# Swaps in a minibinder against UPF0200 protein MK0400

The target was UPF0200 protein MK0400 from Methanopyrus kandleri.

Target sequence: MLICVVGMPGAGKGEFVKVAREEGIPVVVMGDAVRREAERRGMDVGEMAKRLREERGMDAVARLVEEDVERELRRAGVVVIDGIRNPEELEYFRDRFGERSVIVVAIHASPQTRFERLRIRGREDDPDTKREFEERDERELGFGIGDVISRADVMIVNERVSLPEFREKCRMVIRAILRGDPDDLPGGFDHLRVPD

Starting binder, the first reference: SELRKIFDNLIKELKKIADEVAKLLTEKERKELKEFFNNTHAKYEKEFNEAKTAEQEIETIKITKNIFLKPFDFLLSEVAKQ

Predicted starting complex, target first:
Amino acid sequence: MLICVVGMPGAGKGEFVKVAREEGIPVVVMGDAVRREAERRGMDVGEMAKRLREERGMDAVARLVEEDVERELRRAGVVVIDGIRNPEELEYFRDRFGERSVIVVAIHASPQTRFERLRIRGREDDPDTKREFEERDERELGFGIGDVISRADVMIVNERVSLPEFREKCRMVIRAILRGDPDDLPGGFDHLRVPD
Amino acid sequence: SELRKIFDNLIKELKKIADEVAKLLTEKERKELKEFFNNTHAKYEKEFNEAKTAEQEIETIKITKNIFLKPFDFLLSEVAKQ
Repeated sequence: MLICVVGMPGAGKGEFVKVAREEGIPVVVMGDAVRREAERRGMDVGEMAKRLREERGMDAVARLVEEDVERELRRAGVVVIDGIRNPEELEYFRDRFGERSVIVVAIHASPQTRFERLRIRGREDDPDTKREFEERDERELGFGIGDVISRADVMIVNERVSLPEFREKCRMVIRAILRGDPDDLPGGFDHLRVPD
Repeated sequence: SELRKIFDNLIKELKKIADEVAKLLTEKERKELKEFFNNTHAKYEKEFNEAKTAEQEIETIKITKNIFLKPFDFLLSEVAKQ
């Protein structure tokens, strides 16, 4: 079972991944494969990500991590995939591991909320200005992430909720997926409603 | 309890399936399957024992079944490709 988590920068994917790890679920970070290749070639990570897809196809990064994904699936029966950016990567995993083995979870927050979260976080790579934020969003959209988000099986809204409340929503969604009954998700399909 | 008996019987049936799948695997793959089985059984045994309600026990039984069957189906499909 593959749980593919997706979201725009600052939406809260990192917290979903943390909750998954607390549930004892292994995580494959697609960006780590890109970073390793960039380091091997002495190239900027953003440039490497773009070049891999231009030279080897839109599913190039999915192919780079396939062996890691298979290993974790064999060891634990389930794996979280962090860093899906386009539909071709999902199609690759569905073809390789089975159509019913892939569940896509989207994490959503408004652009304003995501911008403020990234500014407060203040990492070296995080945007300082709204223009930098918008440029990063356009780069991510250019990979095809919007098509993935819009077609997700489940959406978790990370807006106007406390951190503990959001984490509990993540845990409930993960547990429902593990049961094999995603239609049992409490409020997970009410992507625009504030949870009570 | 009845739910305890259901969980124990599920583990026994999953073990029988794992043993049959193991016959089709390489020695390395059998070791990996054995480790997977033992670790996953221990994890959900602990979760079942920590459950405070029948609903939590039922949830653990459902998760246990689903988590085990997915890798069995995958491994059998890989063997069929050979």

All structures and outcomes here came from computation, and none was measured in an experiment.

## Asn66→Glu + Ile67→Met + Phe74→Ile

This candidate was a far poorer predicted binder and was dropped. In the reference, binder Asn66 hydrogen-bonded to the backbone of target Leu178, Ile67 lay against target Val78, and Phe74 rested on target Glu70, Arg74 and Phe97. The altered binder could not be placed reliably. Glutamate lacks asparagine's hydrogen-bond donor and isoleucine lacks a broad ring, so either loss may have mattered.

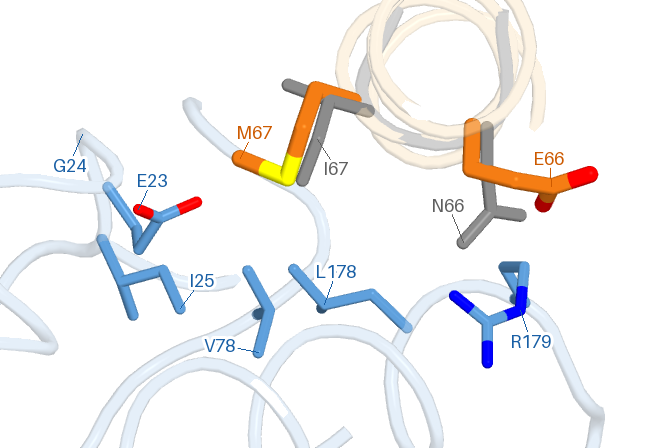
Ile67→Met and Asn66→Glu near target Val78, Leu178 and Arg179, with the old binder laid onto the new pose, old side chains gray, new ones orange and target residues blue. Dashes in these pictures mark polar contacts in a single prediction; only those that persist from model to model count as bonds in the text.

## Lys70→His

Histidine improved predicted binding, and this candidate became the reference. Both side chains, on the binder's third helix, lay against target Met1. A compact, mostly neutral ring may have suited methionine better than a flexible, charged lysine did.

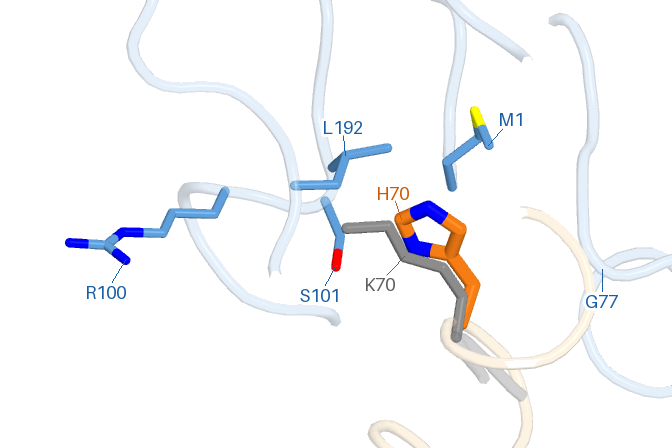
Lys70→His beside target Met1, Arg100 and Ser101.

## Ile63→Tyr + Pro71→Ser + Phe74→Gln

Predicted binding was greatly reduced, so the reference stood. Binder Tyr63 kept isoleucine's contacts with target Arg175, Leu178 and Arg179, but Ser71 only grazed target Gly77, where proline had sat snugly. Gln74 made faint contacts in place of the ring's packing against target Glu70, Leu73, Arg96 and Phe97. Salt bridges to target Arg74 and Arg175 also vanished. Losing the ring was a plausible cause, though not an isolated one.

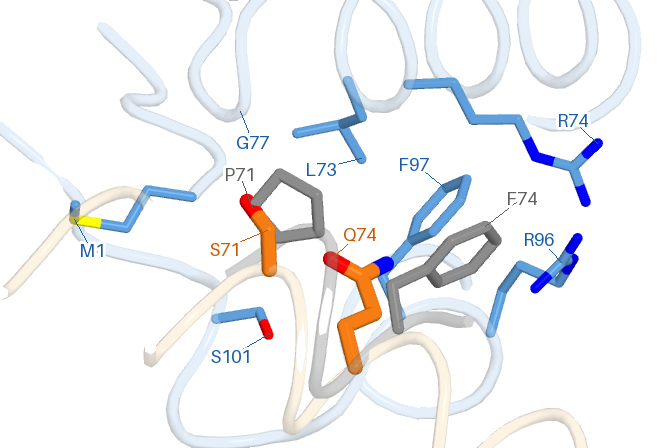
Phe74→Gln and Pro71→Ser near target Leu73, Gly77 and Phe97.

## Glu2→Lys

This charge reversal left predicted binding essentially unchanged and was not kept. Position 2, on the binder's first helix, made no lasting contact with the target in either form.

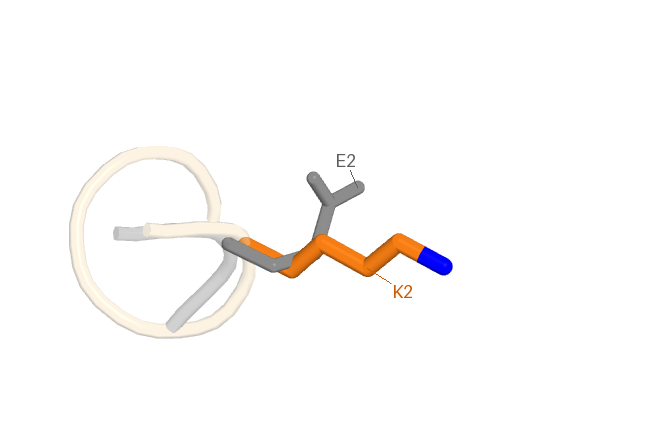
Glu2→Lys, with no target residue near enough to be drawn.

## Phe36→Val + Ile67→Tyr + Leu75→Gln

These swaps gave a much poorer predicted binder and were discarded. Binder Phe36 had covered target Arg75, Ala76 and Gly77, Ile67 had met target Gly77 and Val78, and Leu75 had brushed target Arg74. Reshaping these nonpolar side chains together may have spoiled the fit, but no trustworthy arrangement of the complex emerged to show how.

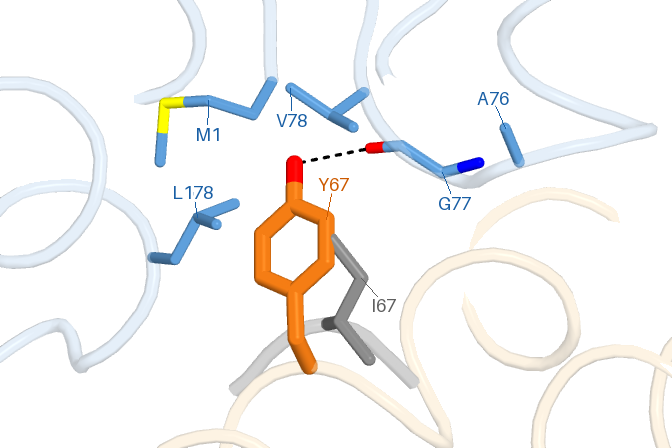
Ile67→Tyr near target Gly77, Val78 and Leu178.

## Phe36→Tyr

This single swap sharply reduced predicted binding and was rejected. On the binder's second helix, tyrosine still covered target Arg75, Ala76 and Gly77, and also reached Arg74. Binder Glu29 lost its salt bridge to that arginine, although Lys62 gained one to target Asp184. The contacts did not fully explain so large a drop; the added hydroxyl may have been costly to bury.

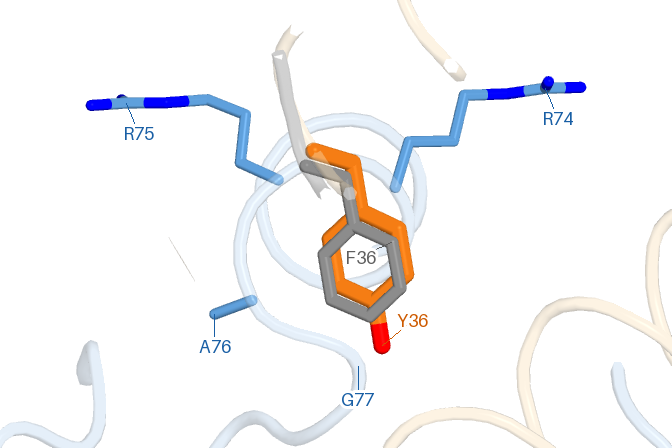
Phe36→Tyr beside target Arg74, Arg75, Ala76 and Gly77.

## Leu69→Gly + His70→Gln + Pro71→Ala

The result was a far better predicted binder, and all three swaps entered the reference. Binder position 69 had no stable target contact before or after, Gln70 stayed against target Met1, and Ala71 touched target Gly77 more lightly than proline had. Binder Lys81 gained a hydrogen bond to the backbone of target Arg96. These modest changes hardly explained the gain. Proline disrupts helical hydrogen bonding, so its removal may have let the third helix settle, but that swap was never tested alone.

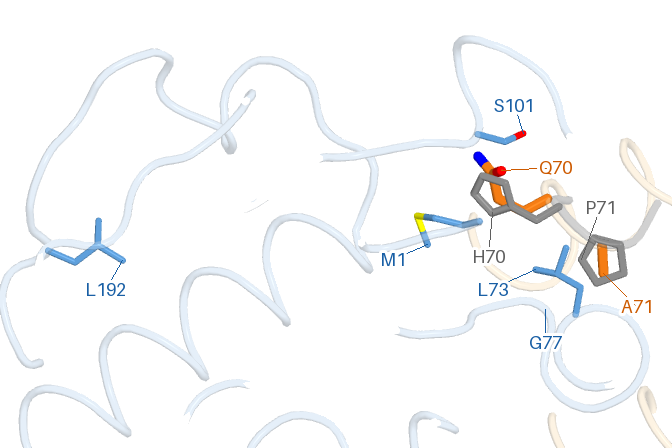
His70→Gln and Pro71→Ala near target Met1, Leu73 and Gly77.

## Glu47→Asp + Glu78→Val + Lys81→Val

Predicted binding was strongly reduced, and none of these swaps was retained. Binder Glu47 had formed a salt bridge with target Arg175, while Glu78 and Lys81 had held target Arg96 by its side chain and backbone, respectively. None of the shorter replacements engaged the target steadily. New packing of binder Leu14 and Ile17 against target Val194 apparently could not compensate.

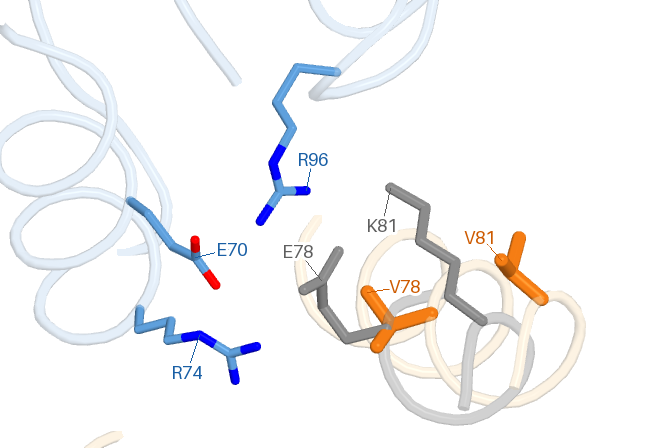
Glu78→Val and Lys81→Val near target Glu70, Arg74 and Arg96.

## Gln56→Glu + Glu59→Gly + Ile63→Leu

This combination made a far poorer predicted binder and was set aside. Binder Glu59 had paired with target Arg175 and Arg179, whereas glycine merely skimmed Arg179. Leu63 kept contact with target Leu178 and Arg179 but lost Arg175, and binder position 56 remained off the interface. Weaker engagement of the arginine pair was a likely cost, though the swaps' effects could not be separated.

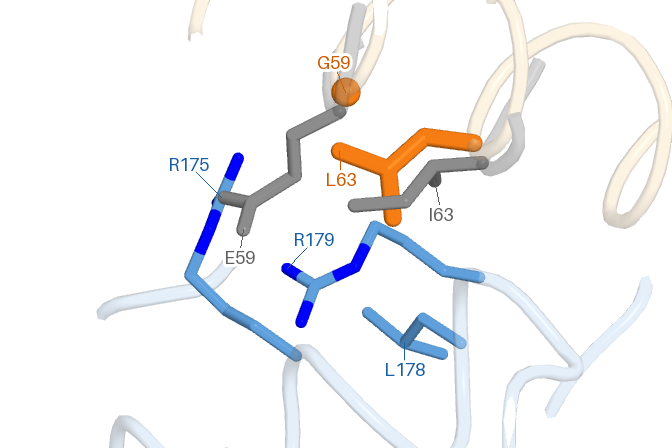
Ile63→Leu and Glu59→Gly beside target Arg175, Leu178 and Arg179.

## Phe36→Tyr + Lys43→Gly + Glu47→Asp

Together these swaps greatly reduced predicted binding, leaving the reference in place. Binder Tyr36 met target Arg75 and Ala76 but not Gly77. Gly43 gave up lysine's hydrogen bonds to the backbone of target Glu23 and Gly24, and Asp47 again seemed too short to reach target Arg175. Because tyrosine alone had already been damaging, the cost of the other swaps remained uncertain.

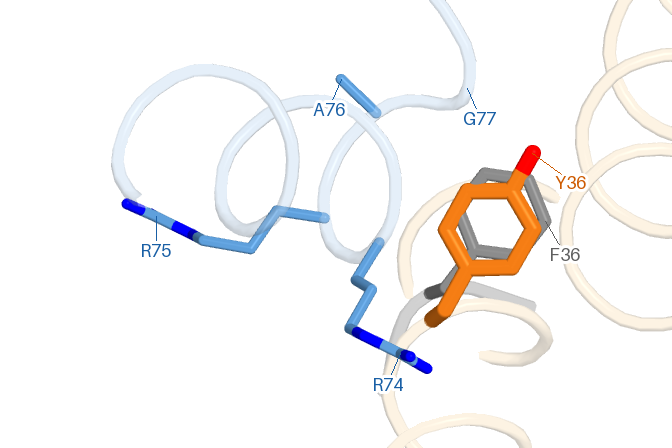
Phe36→Tyr with target Arg74 through Gly77.

## Ser1→Asp + Ile67→Arg + Gln70→Phe

This candidate was a poorer predicted binder and was not adopted. Binder Arg67 stayed against target Val78 and added hydrogen bonds to the backbone of target Glu23 and Gly24. Phe70 spread from target Met1 to Gly77 and Leu178, while binder position 1 stayed uninvolved. However, binder Lys43 lost its bond to target Glu23, and Lys62 and Asn66 no longer leaned on target Arg179. The bulkier residues may have made their contacts at the expense of existing ones.

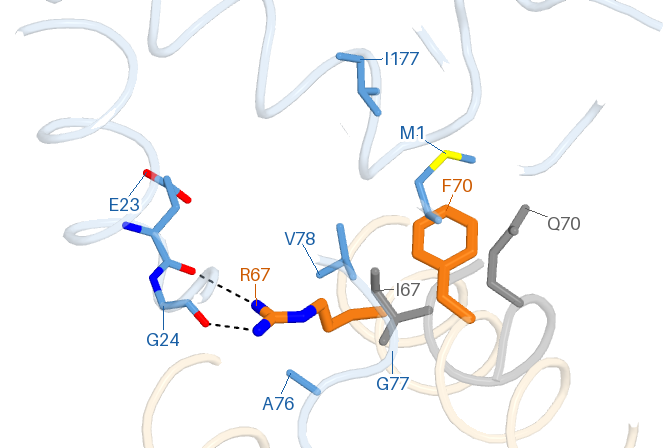
Ile67→Arg and Gln70→Phe near target Met1, Glu23, Gly24 and Val78.

## Lys43→Phe + Glu47→Gln + Val79→Lys

Predicted binding was reduced, and the reference was kept. Binder Phe43 lay against target Glu23 and Gly24 but could not donate lysine's hydrogen bonds. Neutral Gln47 traded the salt bridge with target Arg175 for a glancing touch, and binder position 79 had no steady partner either way. Proximity seemed a weak substitute for matched polar groups.

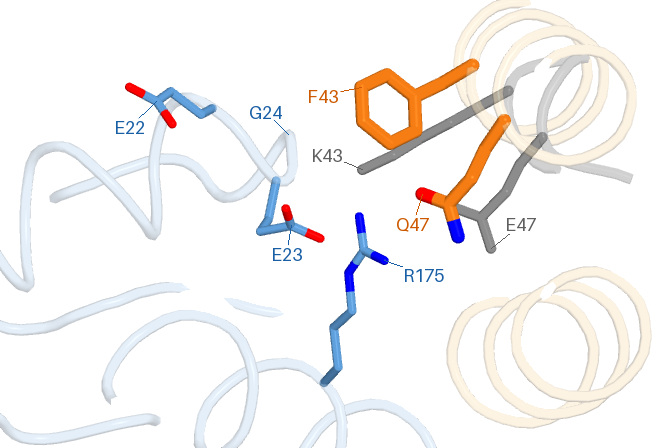
Lys43→Phe and Glu47→Gln near target Glu23, Gly24 and Arg175.

## Ile63→Tyr + Ile67→Tyr + Phe74→Arg

A much poorer predicted binder resulted, and the swaps were discarded. Binder Ile63 had nestled against target Arg175, Leu178 and Arg179, Ile67 against target Val78, and Phe74 against target Glu70, Arg74 and Phe97. The new complex was too uncertain to interpret. Crowding by the tyrosines and a positive charge near target Arg74 were both possible causes.

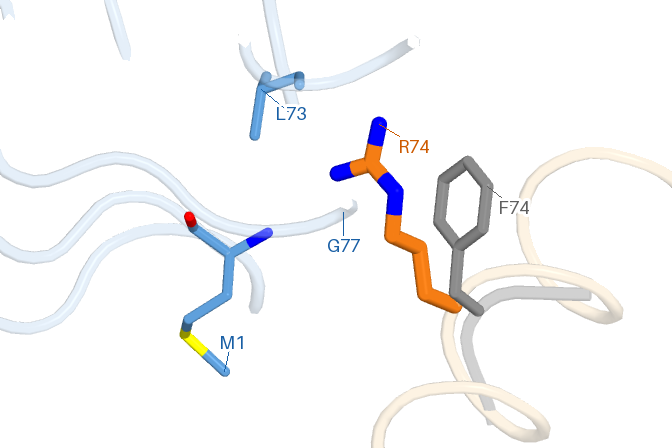
Phe74→Arg near target Met1, Leu73 and Gly77, with the old binder laid onto the new pose.

## Arg4→Lys + Gln70→His + Ala71→Gln

Predicted binding was slightly improved, making this candidate the reference. Binder His70 kept the contact with target Met1 and added a hydrogen bond to target Ser101. Where alanine had only brushed target Gly77, Gln71 hydrogen-bonded to the backbone of target Leu73 and Arg74. Binder Glu78 gained a salt bridge to target Arg74, Ile67 left target Val78, and position 4 stayed off the interface. The added polar contacts plausibly supplied the small gain.

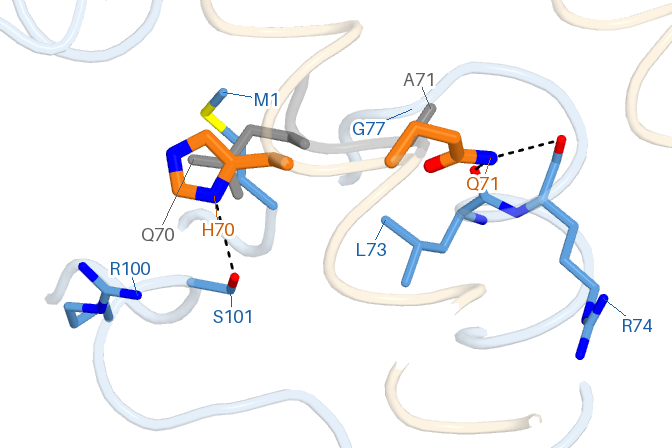
Gln70→His and Ala71→Gln near target Met1, Leu73, Arg74 and Ser101.

## Val21→Ile

With isoleucine, predicted binding was about the same, and the swap was not carried forward. Neither side chain reached the target consistently from the binder's first helix. Binder Ile63 lost contact with target Arg175, and Lys81 its hydrogen bond to target Arg96, at no evident cost.

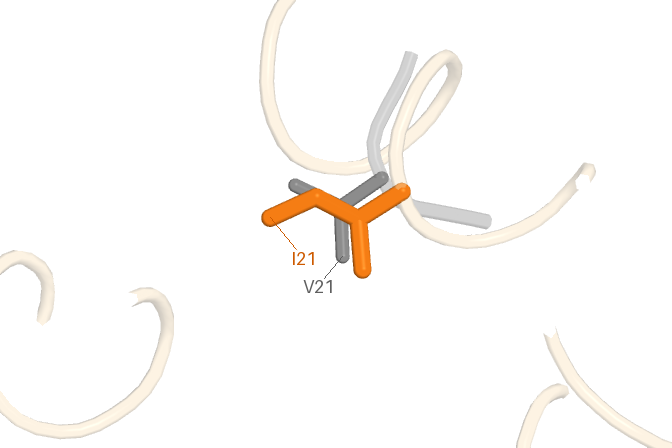
Val21→Ile, with no target residue close enough to appear.

## The final design

The best design overall was a far better predicted binder than the start, differing by Arg4→Lys + Leu69→Gly + Lys70→His + Pro71→Gln. Its interface was modelled with confidence.

Final sequence: SELKKIFDNLIKELKKIADEVAKLLTEKERKELKEFFNNTHAKYEKEFNEAKTAEQEIETIKITKNIFGHQFDFLLSEVAKQ

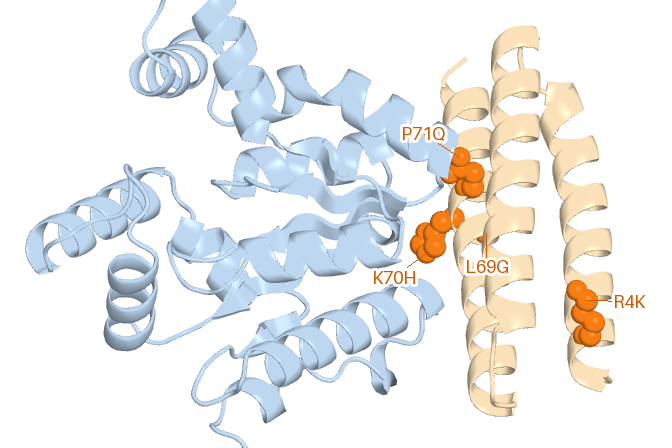
The whole final complex, with the target pale blue, the binder pale orange and side chains that differ from the start as orange spheres.

## What the target wanted from a binder

The predictions favored an interface carried by the binder's second and third helices; single swaps on the first made little difference. Nonpolar packing came from binder Phe36 over target Arg75 through Gly77, Ile63 beside target Leu178, and Phe74 against target Leu73 and Phe97.

Around these, the predictions favored glutamates long enough to reach the target's arginines: binder Glu29 and Glu32 for Arg74, Glu47 for Arg175, Glu59 for Arg175 and Arg179, and Glu78 for Arg74 and Arg96. Binder Lys43, Asn66, Gln71 and Lys81 supplied hydrogen-bond donors for the target's backbone. Beside target Met1, histidine was preferred to lysine at binder position 70, and glutamine was also accommodated. The largest gain included the replacement of binder Pro71, although serine there did not rescue a candidate that also changed Ile63 and Phe74.

The clearest thing to avoid was tyrosine at binder position 36. The predictions also disfavored candidates that replaced Phe74, shortened or neutralized the interface glutamates, or put longer or bulkier side chains at positions 63 and 67, though those lessons rested on combined swaps.